# Fitting a minibinder to a LytTR family regulator

How can a small helical protein cover a surface that is greasy in one place and charged in the next? This site on a LytTR family transcriptional regulator from Terrabacteria group bacterium ANGP1 sets a tryptophan-bearing strand beside basic side chains, an acid and backbone polar groups. A binder must shield the nonpolar part while offering partners to polar groups that it takes away from water. All structures and binding effects here are computed, so treat them as plausible guesses rather than measurements.

Target sequence, possibly one domain of the protein: MVTPEAVSPMPQAASKRLSDLLVLWSSGPPAEGVAEPGAGAEPALDRLPVRLDGEIRLLPIRDVIYCYADGDRTMLVTRTGELRSHLSLSRLAERLEPFRFFRCHRAYLVNLGNVCSVIPWTRNAFSLTLEGGKEVPLSKHRVGELRKLLNW

Starting binder, 63 residues: SREAREDLARYLARQGLSYEDVFDPNRPEPSEAEQDEQNDALFRFFRENPEAKRSFSRALRRQ

Folding the sequences together gives this model.
């Protein structure tokens, strides 16, 4: 049974791909309470597992532009669409730290490789422009750390 | 950009945020939570008012 809000509003020419890219949170808990293997010296894998259409797909981390939290949902924004993460934004920040992601705001985590510029809108409000015309907020209290990371 | 600044000030006032907190460097620095609320309010304002966002962008370029 399909609800009206579940129907894709996309243009017909590209609409079929959106259903392939959307991640619907299953009612189950995270599939594994597996502790991150922080005790080992093994390199972090460059893929994120994502539940999509009954599969667990291994998403290349380089395809993730940024992540954001929306209520109880955590979303991964990629060039081809948005996917739901089973990890919280805080857990994603820990997992993606080796891949140069930066917690630019309490609700946003950005792939620094996609950052194009910093906009100082006001003395207390900043944004980061990203490849593909996307833009995310940058909290003022996080600017100092960002300056160090970018040597600016 | 005077109009855009006035519209922003009115919007911020409705959110319980003062215009002086946003533009005045002599005001005390707000808490981290307040900074995030101000930033969120600005992004909502720009989403709802794209002409104001363009006006602010033009003003920034003139610096």

In the starting model, the binder's third helix runs along the site, its fourth helix lies against the target's Trp121, and the loop after its second helix passes the target's Arg123 and Asn124. Every change is made in the binder. Each mutant is built on, and compared with, the working design, meaning the best so far.

## Q35M/D40E/F46V

What happens when the third helix trades an amide for methionine, lengthens an acid and swaps a ring for valine?

Result: The mutant is predicted to bind worse, and no reliable complex emerges. In the working design, Gln35 touches the target's Lys140 and hydrogen-bonds to its His141 backbone, Asp40 engages its His105 and Arg106, and Phe46 rests on its Trp121. With all of these altered together, no single change can be blamed.

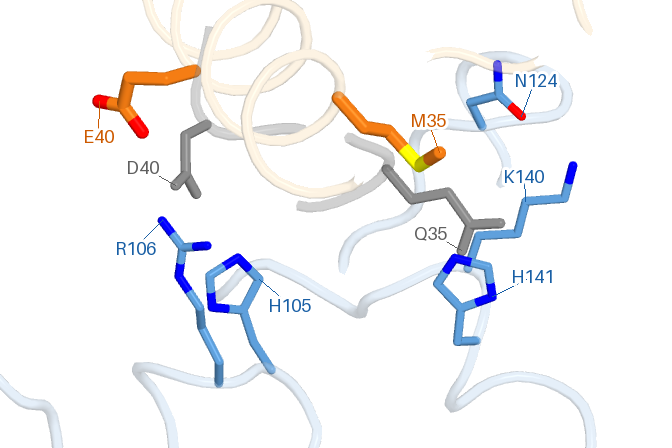
Q35M and D40E near target His105, Arg106, Lys140 and His141, with old side chains gray, new ones orange and target residues blue. The close-ups each come from a single predicted structure, whose polar contacts are dashed; some don't hold up in repeat predictions, and the text doesn't count them.

## L42F

How does an aromatic ring compare with leucine midway along the third helix?

Result: The change is predicted to be neutral. Leu42 touches the target's Trp121, and phenylalanine also reaches Thr122 and Ala125. The binder's Asn39 meanwhile loses its contact with Ala125, so the ring may simply redistribute the packing.

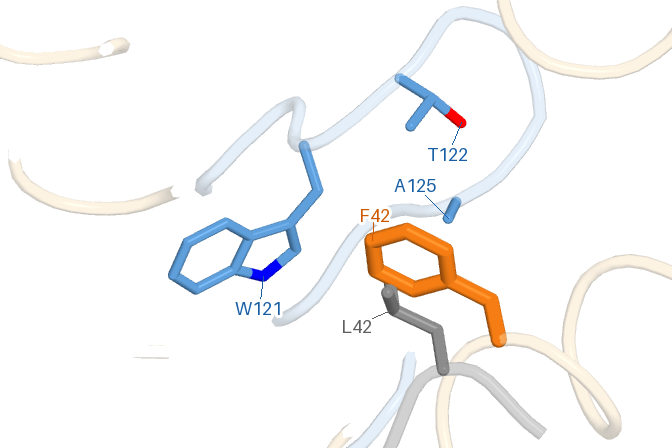
L42F beside target Trp121, Thr122 and Ala125.

## F43L

What follows if the next residue goes the opposite way, from ring to leucine?

Result: Predicted binding is about the same. Phe43 spans the target's Ser127, Glu135, Val136 and Pro137, whereas leucine keeps only Ser127 and Pro137. The binder's Gln38 also loses its hydrogen bond to target Asn124. A smaller nonpolar group appears sufficient here.

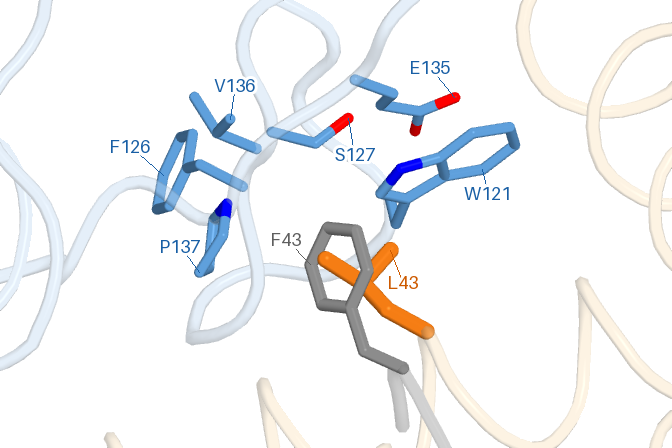
F43L among target Trp121, Ser127, Glu135, Val136 and Pro137.

## P25W

How does the binder respond to tryptophan in place of a loop proline?

Result: The calculation shows no clear preference. Pro25 only grazes the target's Arg123, while tryptophan lies against it and the binder's Pro28 gains a backbone hydrogen bond to it. The salt bridge from binder Asp36 to target Arg106 disappears, perhaps offsetting these additions.

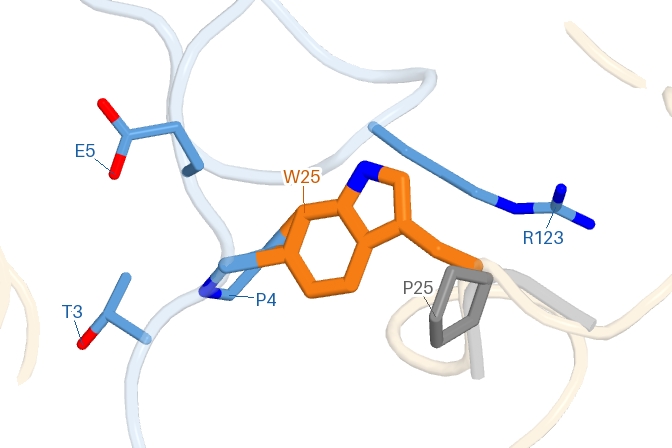
P25W with target Arg123, Thr3, Pro4 and Glu5, the old binder laid onto the new pose.

## P25V/Q38K/L42I

What comes of combining a loop valine with lysine and isoleucine in the third helix?

Result: This is a poorer predicted binder, with no dependable placement on the target. The changes replace Pro25 near the target's Arg123, Gln38 at its Asn124 and Leu42 on its Trp121. Isoleucine suits helices less well than leucine, and lysine adds charge, but this mutant cannot separate those effects.

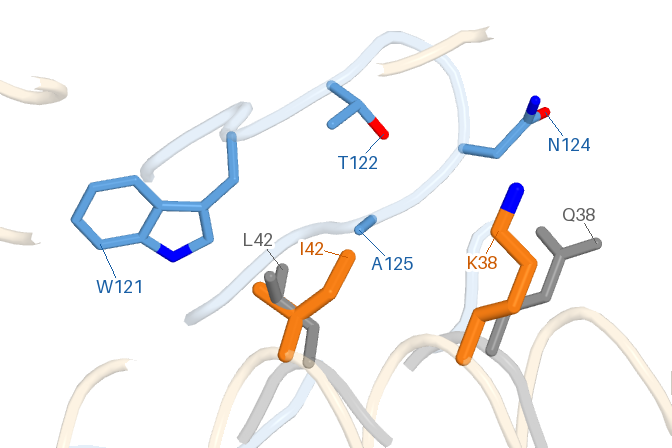
L42I and Q38K near target Trp121, Thr122, Asn124 and Ala125.

## Q38K

What does that lysine do by itself?

Result: It is disfavored by the calculation, again without a convincing complex, so it could account for the previous outcome. Gln38 hydrogen-bonds to the target's Asn124, but F43L loses that bond at no evident cost. The likelier trouble is lysine itself, perhaps because it brings positive charge toward an already basic region.

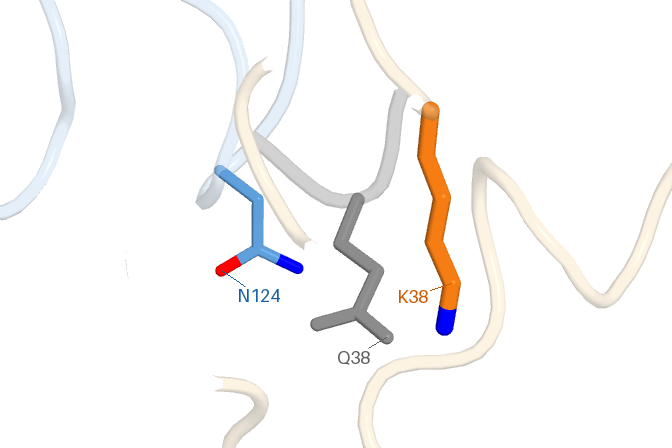
Q38K next to target Asn124.

## E32P/N39H/D40R

How does the third helix fare with proline, histidine and arginine introduced together?

Result: The combination is a predicted loss, and its binding geometry is uncertain. Originally, Glu32 touches the target's His141, Asn39 touches its Ala125 and bonds to its Leu138 backbone, and Asp40 pairs with its Arg106. An arginine facing Arg106 could be repelled, although either of the other changes might also be responsible.

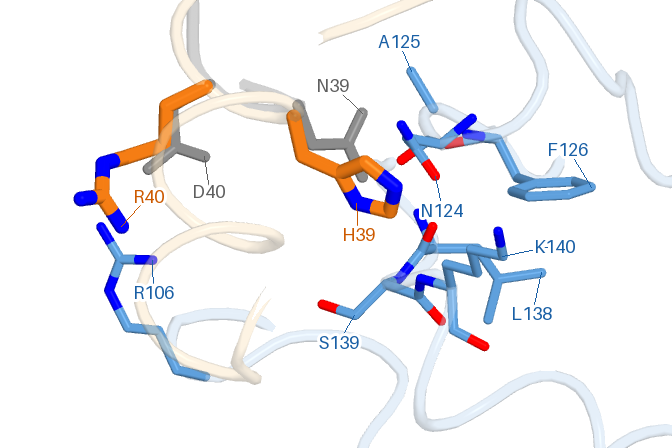
N39H and D40R laid onto the earlier design's pose, near target Arg106, Asn124, Ala125 and Leu138.

## F43M

How does flexible methionine compare with the ring at position 43?

Result: The mutant is predicted to bind about as well. Of the target residues that Phe43 covers, methionine retains only Ser127, and the bond from binder Gln38 to target Asn124 again goes. Together with F43L, this suggests that the ring's broad footprint is dispensable at this stage.

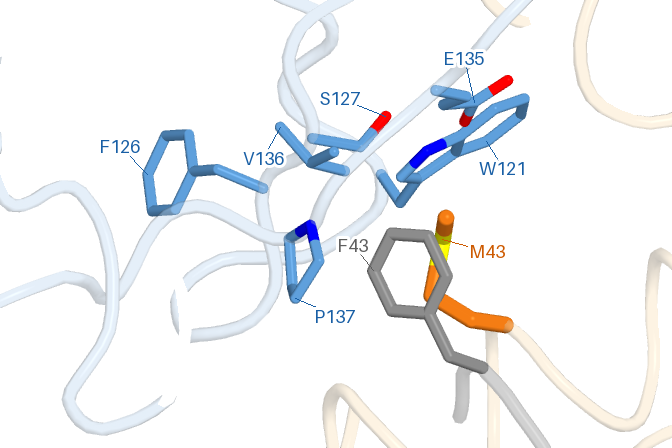
F43M among target Trp121, Ser127, Glu135, Val136 and Pro137.

## E32D

What is the effect of shortening the acid near the start of the third helix?

Result: The predicted effect is neutral. Both glutamate and aspartate sit against the target's His141. With charge and contact preserved, the extra methylene seems to matter little.

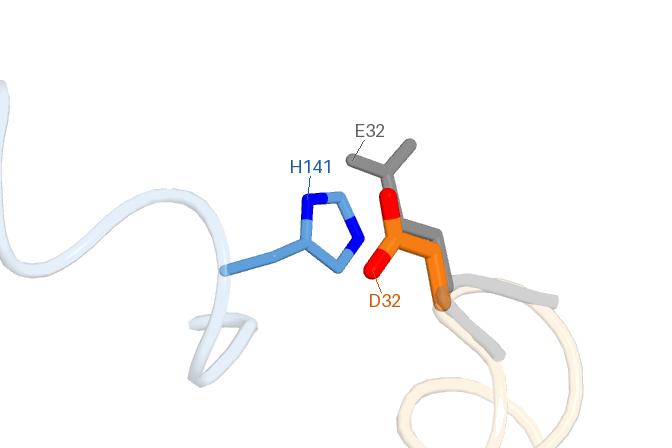
E32D beside target His141.

## K53R

What happens when one basic residue replaces another in the fourth helix?

Result: The change is a large predicted gain, and Arg53 enters the working design. Lysine and arginine both lie on the target's Trp121 and form a salt bridge with its Glu135, so the partners alone do not explain the difference. Arginine's flat guanidinium group can stack on an indole while presenting several hydrogen-bond donors to a carboxylate, and it may therefore serve both neighbors better.

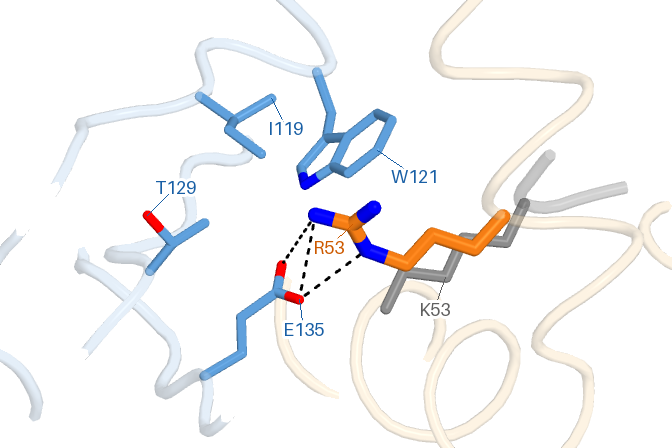
K53R with target Ile119, Trp121, Thr129 and Glu135.

## R27Y

How does tyrosine perform in place of the loop's arginine?

Result: It is strongly disfavored by the calculation. The backbone hydrogen bond from position 27 to the target's Arg123 survives. The binder even picks up a backbone bond from Asp21 to target Asn124, and packing between Asp36 and target Arg106. These contacts leave the outcome unexplained, though Arg27 might help organize the acid-rich loop.

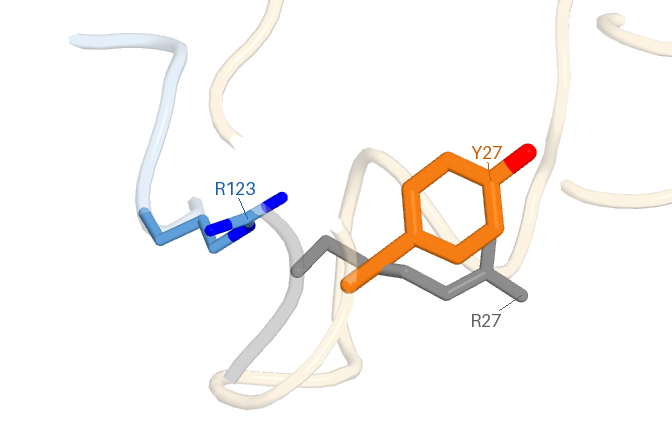
R27Y near target Arg123, with the old binder laid onto the new pose.

## D24S

What if a loop aspartate becomes a small, uncharged serine?

Result: The mutant is predicted to bind much worse. Neither residue does more than brush the target's Arg123, so the effect is probably indirect. The binder's Arg27 loses its backbone bond to Arg123 and Pro30 leaves target Asn124, although Asn39 gains a bond to the target's Phe126 backbone. Asp24 may hold the loop in a useful shape.

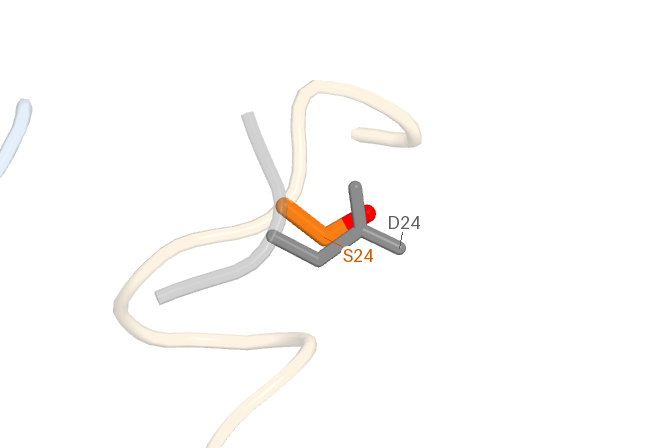
D24S, with no target residue close enough to be drawn.

## D36E

What does lengthening the acid at position 36 in the third helix do?

Result: The change is predicted to be beneficial, and Glu36 joins Arg53 in the working design. Like aspartate, glutamate forms a salt bridge with the target's Arg106 and a hydrogen bond with its Ser139, but it also packs against Ser139 and bonds to His141. The binder's Glu32 gains a hydrogen bond to His141, and Asn39 gains one to the target's Phe126 backbone. The longer reach plausibly fits this polar cluster better.

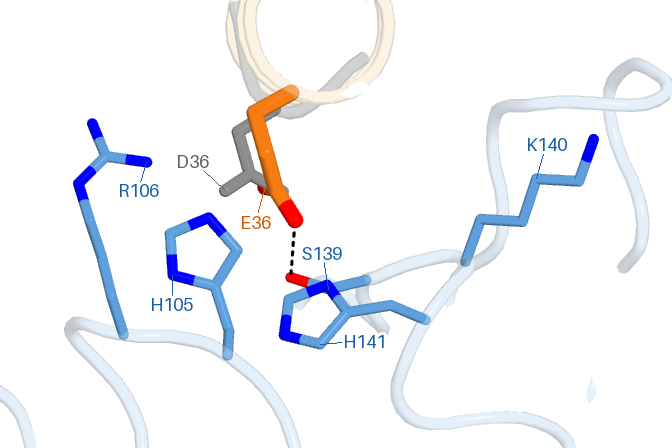
D36E among target His105, Arg106, Ser139, Lys140 and His141.

## F46Y

How does adding a hydroxyl to the third helix's Phe46 affect the design?

Result: The mutant is a poorer predicted binder. Either ring rests on the target's Trp121, and the hydroxyl finds no new target partner. The contacts give no clear cause, but partly burying an unpaired polar group could carry a cost.

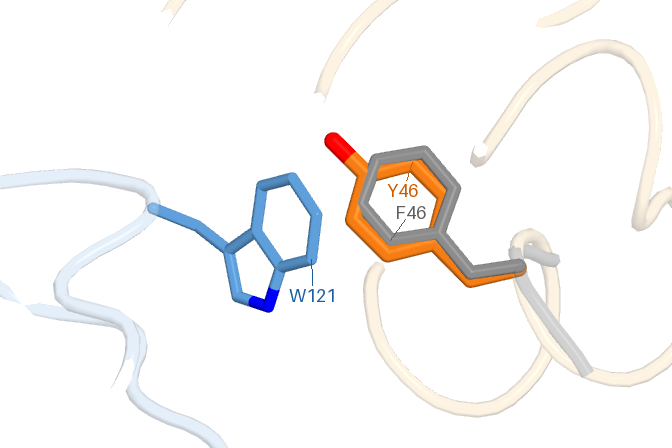
F46Y against target Trp121.

## E29P/E32R/R53Y

What follows from a loop proline, a charge reversal in the third helix and a tyrosine in the fourth?

Result: The calculation shows a large predicted loss and settles on no trustworthy complex. In the working design, Glu29 forms salt bridges with the target's Arg123 and Lys140, Glu32 bonds to its His141, and Arg53 links its Trp121 and Glu135. Removing so much charge complementarity is a plausible cause, but each change's share is unknown.

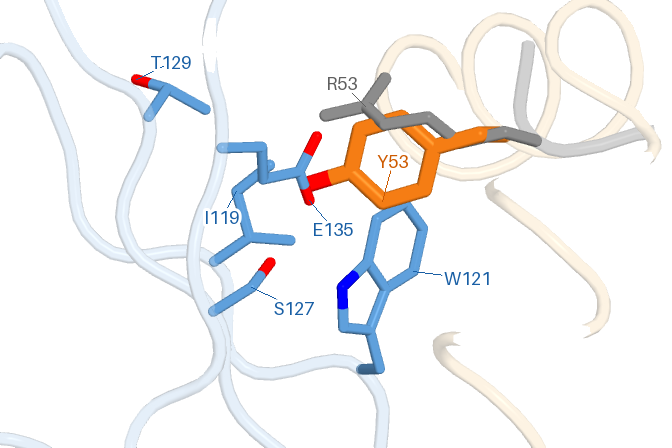
R53Y laid onto the earlier design's pose, near target Ile119, Trp121, Thr129 and Glu135.

## V22A

What is the effect of trimming a valine in the second helix?

Result: The change is predicted to be strongly deleterious. Val22 makes only marginal contact with the target's Thr122, whereas alanine sits against it and the binder's Asp21 gains a backbone bond to target Arg123. The added contacts do not account for the outcome. Valine may instead support the binder's own fold.

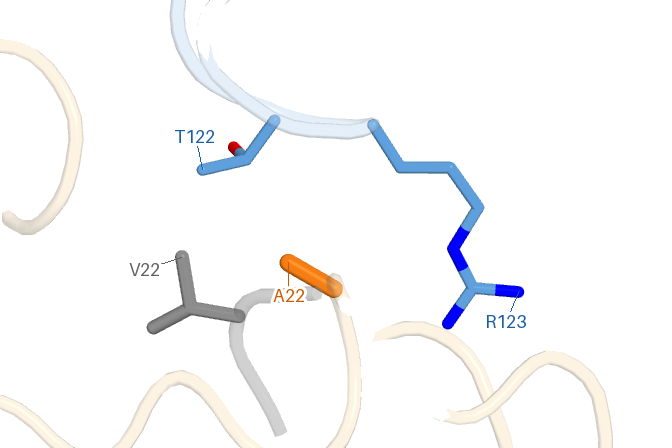
V22A near target Thr122 and Arg123, with the old binder laid onto the new pose.

## N26G/D40E/S57R

How do a loop glycine, a longer acid in the third helix and an arginine in the fourth work together?

Result: The mutant is favored by the calculation, and all three changes pass into the working design. Position 26 has no persistent target contact before or after. Glu40 gives up the bonds that Asp40 makes to the target's His105 and Arg106. Arg57 keeps serine's contact with the target's Trp121 and extends to Ile119.

Elsewhere, the binder's Gln35 bonds to target Lys140, Asn39 bonds to the Asn124 backbone and Phe43 reaches Trp121. In exchange, Pro30 leaves Asn124, Glu32 stops packing on His141 and Glu36 loses its bond to Ser139. Wider coverage by Arg57 is an appealing explanation, but no mutant isolates it. D40E also appears in the first, disfavored mutant, so its own effect remains open.

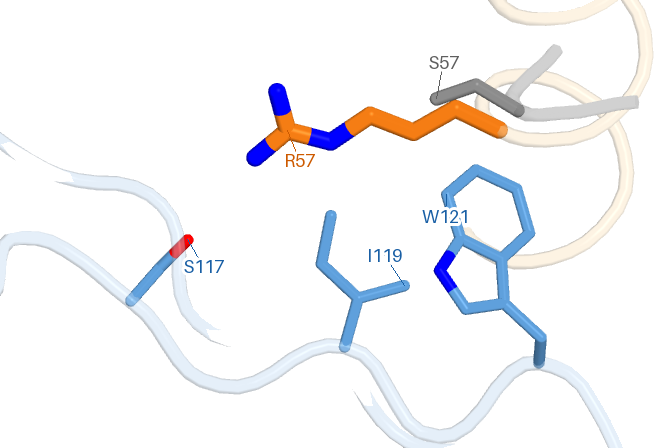
S57R beside target Ser117, Ile119 and Trp121.

## P25E

What happens when the loop's Pro25 becomes an acid?

Result: Predicted binding is essentially unchanged. Glutamate preserves the backbone hydrogen bond to the target's Arg123 and adds packing against it, but forms no salt bridge. As with P25W, extra side-chain contact here seems to add little.

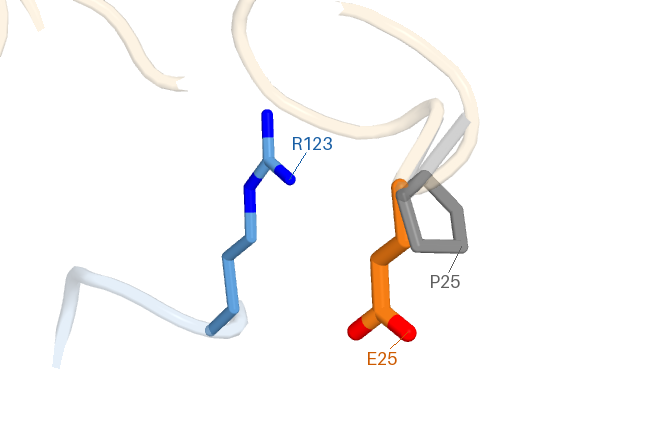
P25E next to target Arg123.

## F56N

How does a small amide compare with phenylalanine in the fourth helix?

Result: The mutant is predicted to bind far worse. Phe56 lies against the target's Trp121, which asparagine scarcely reaches. The binder's Phe43 also leaves Trp121, and Gln35 and Asn39 lose their bonds to target Lys140 and Asn124. Pro30, Glu32 and Glu36 recover their earlier contacts, evidently without compensating. The ring probably helps hold together the nonpolar cluster around the tryptophan.

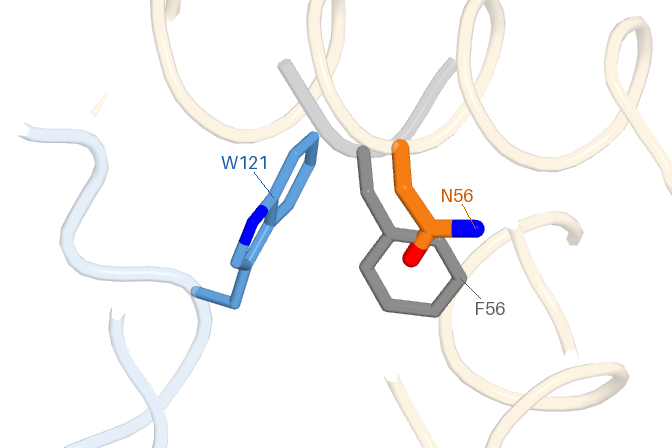
F56N near target Trp121, with the old binder laid onto the new pose.

## The final design

The best design carries N26G/D36E/D40E/K53R/S57R. It is predicted to bind far better than the starting binder, and its interface is modelled with confidence.

Final sequence: SREAREDLARYLARQGLSYEDVFDPGRPEPSEAEQEEQNEALFRFFRENPEARRSFRRALRRQ

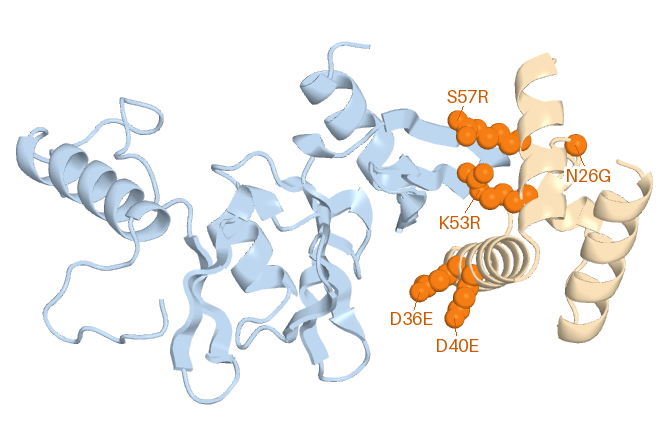
The final complex, with the target pale blue, the binder pale orange and side chains that differ from the start shown as orange spheres.

## What this target wants

The predictions favor enclosing the target's Trp121 with the binder's Phe43, Phe46, Phe56 and Leu60, together with Arg53 and Arg57. Arginine at 53, which also pairs with target Glu135, is the clearest single predicted improvement, while the evidence for Arg57 is shared with its companion changes. Phenylalanine is preferred to tyrosine at 46 and to asparagine at 56. Positions 42 and 43 accept some other nonpolar side chains, at least in the starting design.

Across the basic part of the site, the models favor acids and neutral amides. The binder's Glu36 pairs with target Arg106, Glu29 with Arg123 and Lys140, and Glu32 bonds to His141, while Gln35 and Asn39 supply hydrogen bonds to Lys140 and Asn124. Lysine at 38 is best avoided, and the combinations that turn acids into arginine here are also disfavored.

The binder's loop holds target Arg123 largely through its backbone. Position 25 tolerates tryptophan or glutamate, but the predictions favor keeping Val22, Asp24 and Arg27, even though their side chains do little directly at the interface.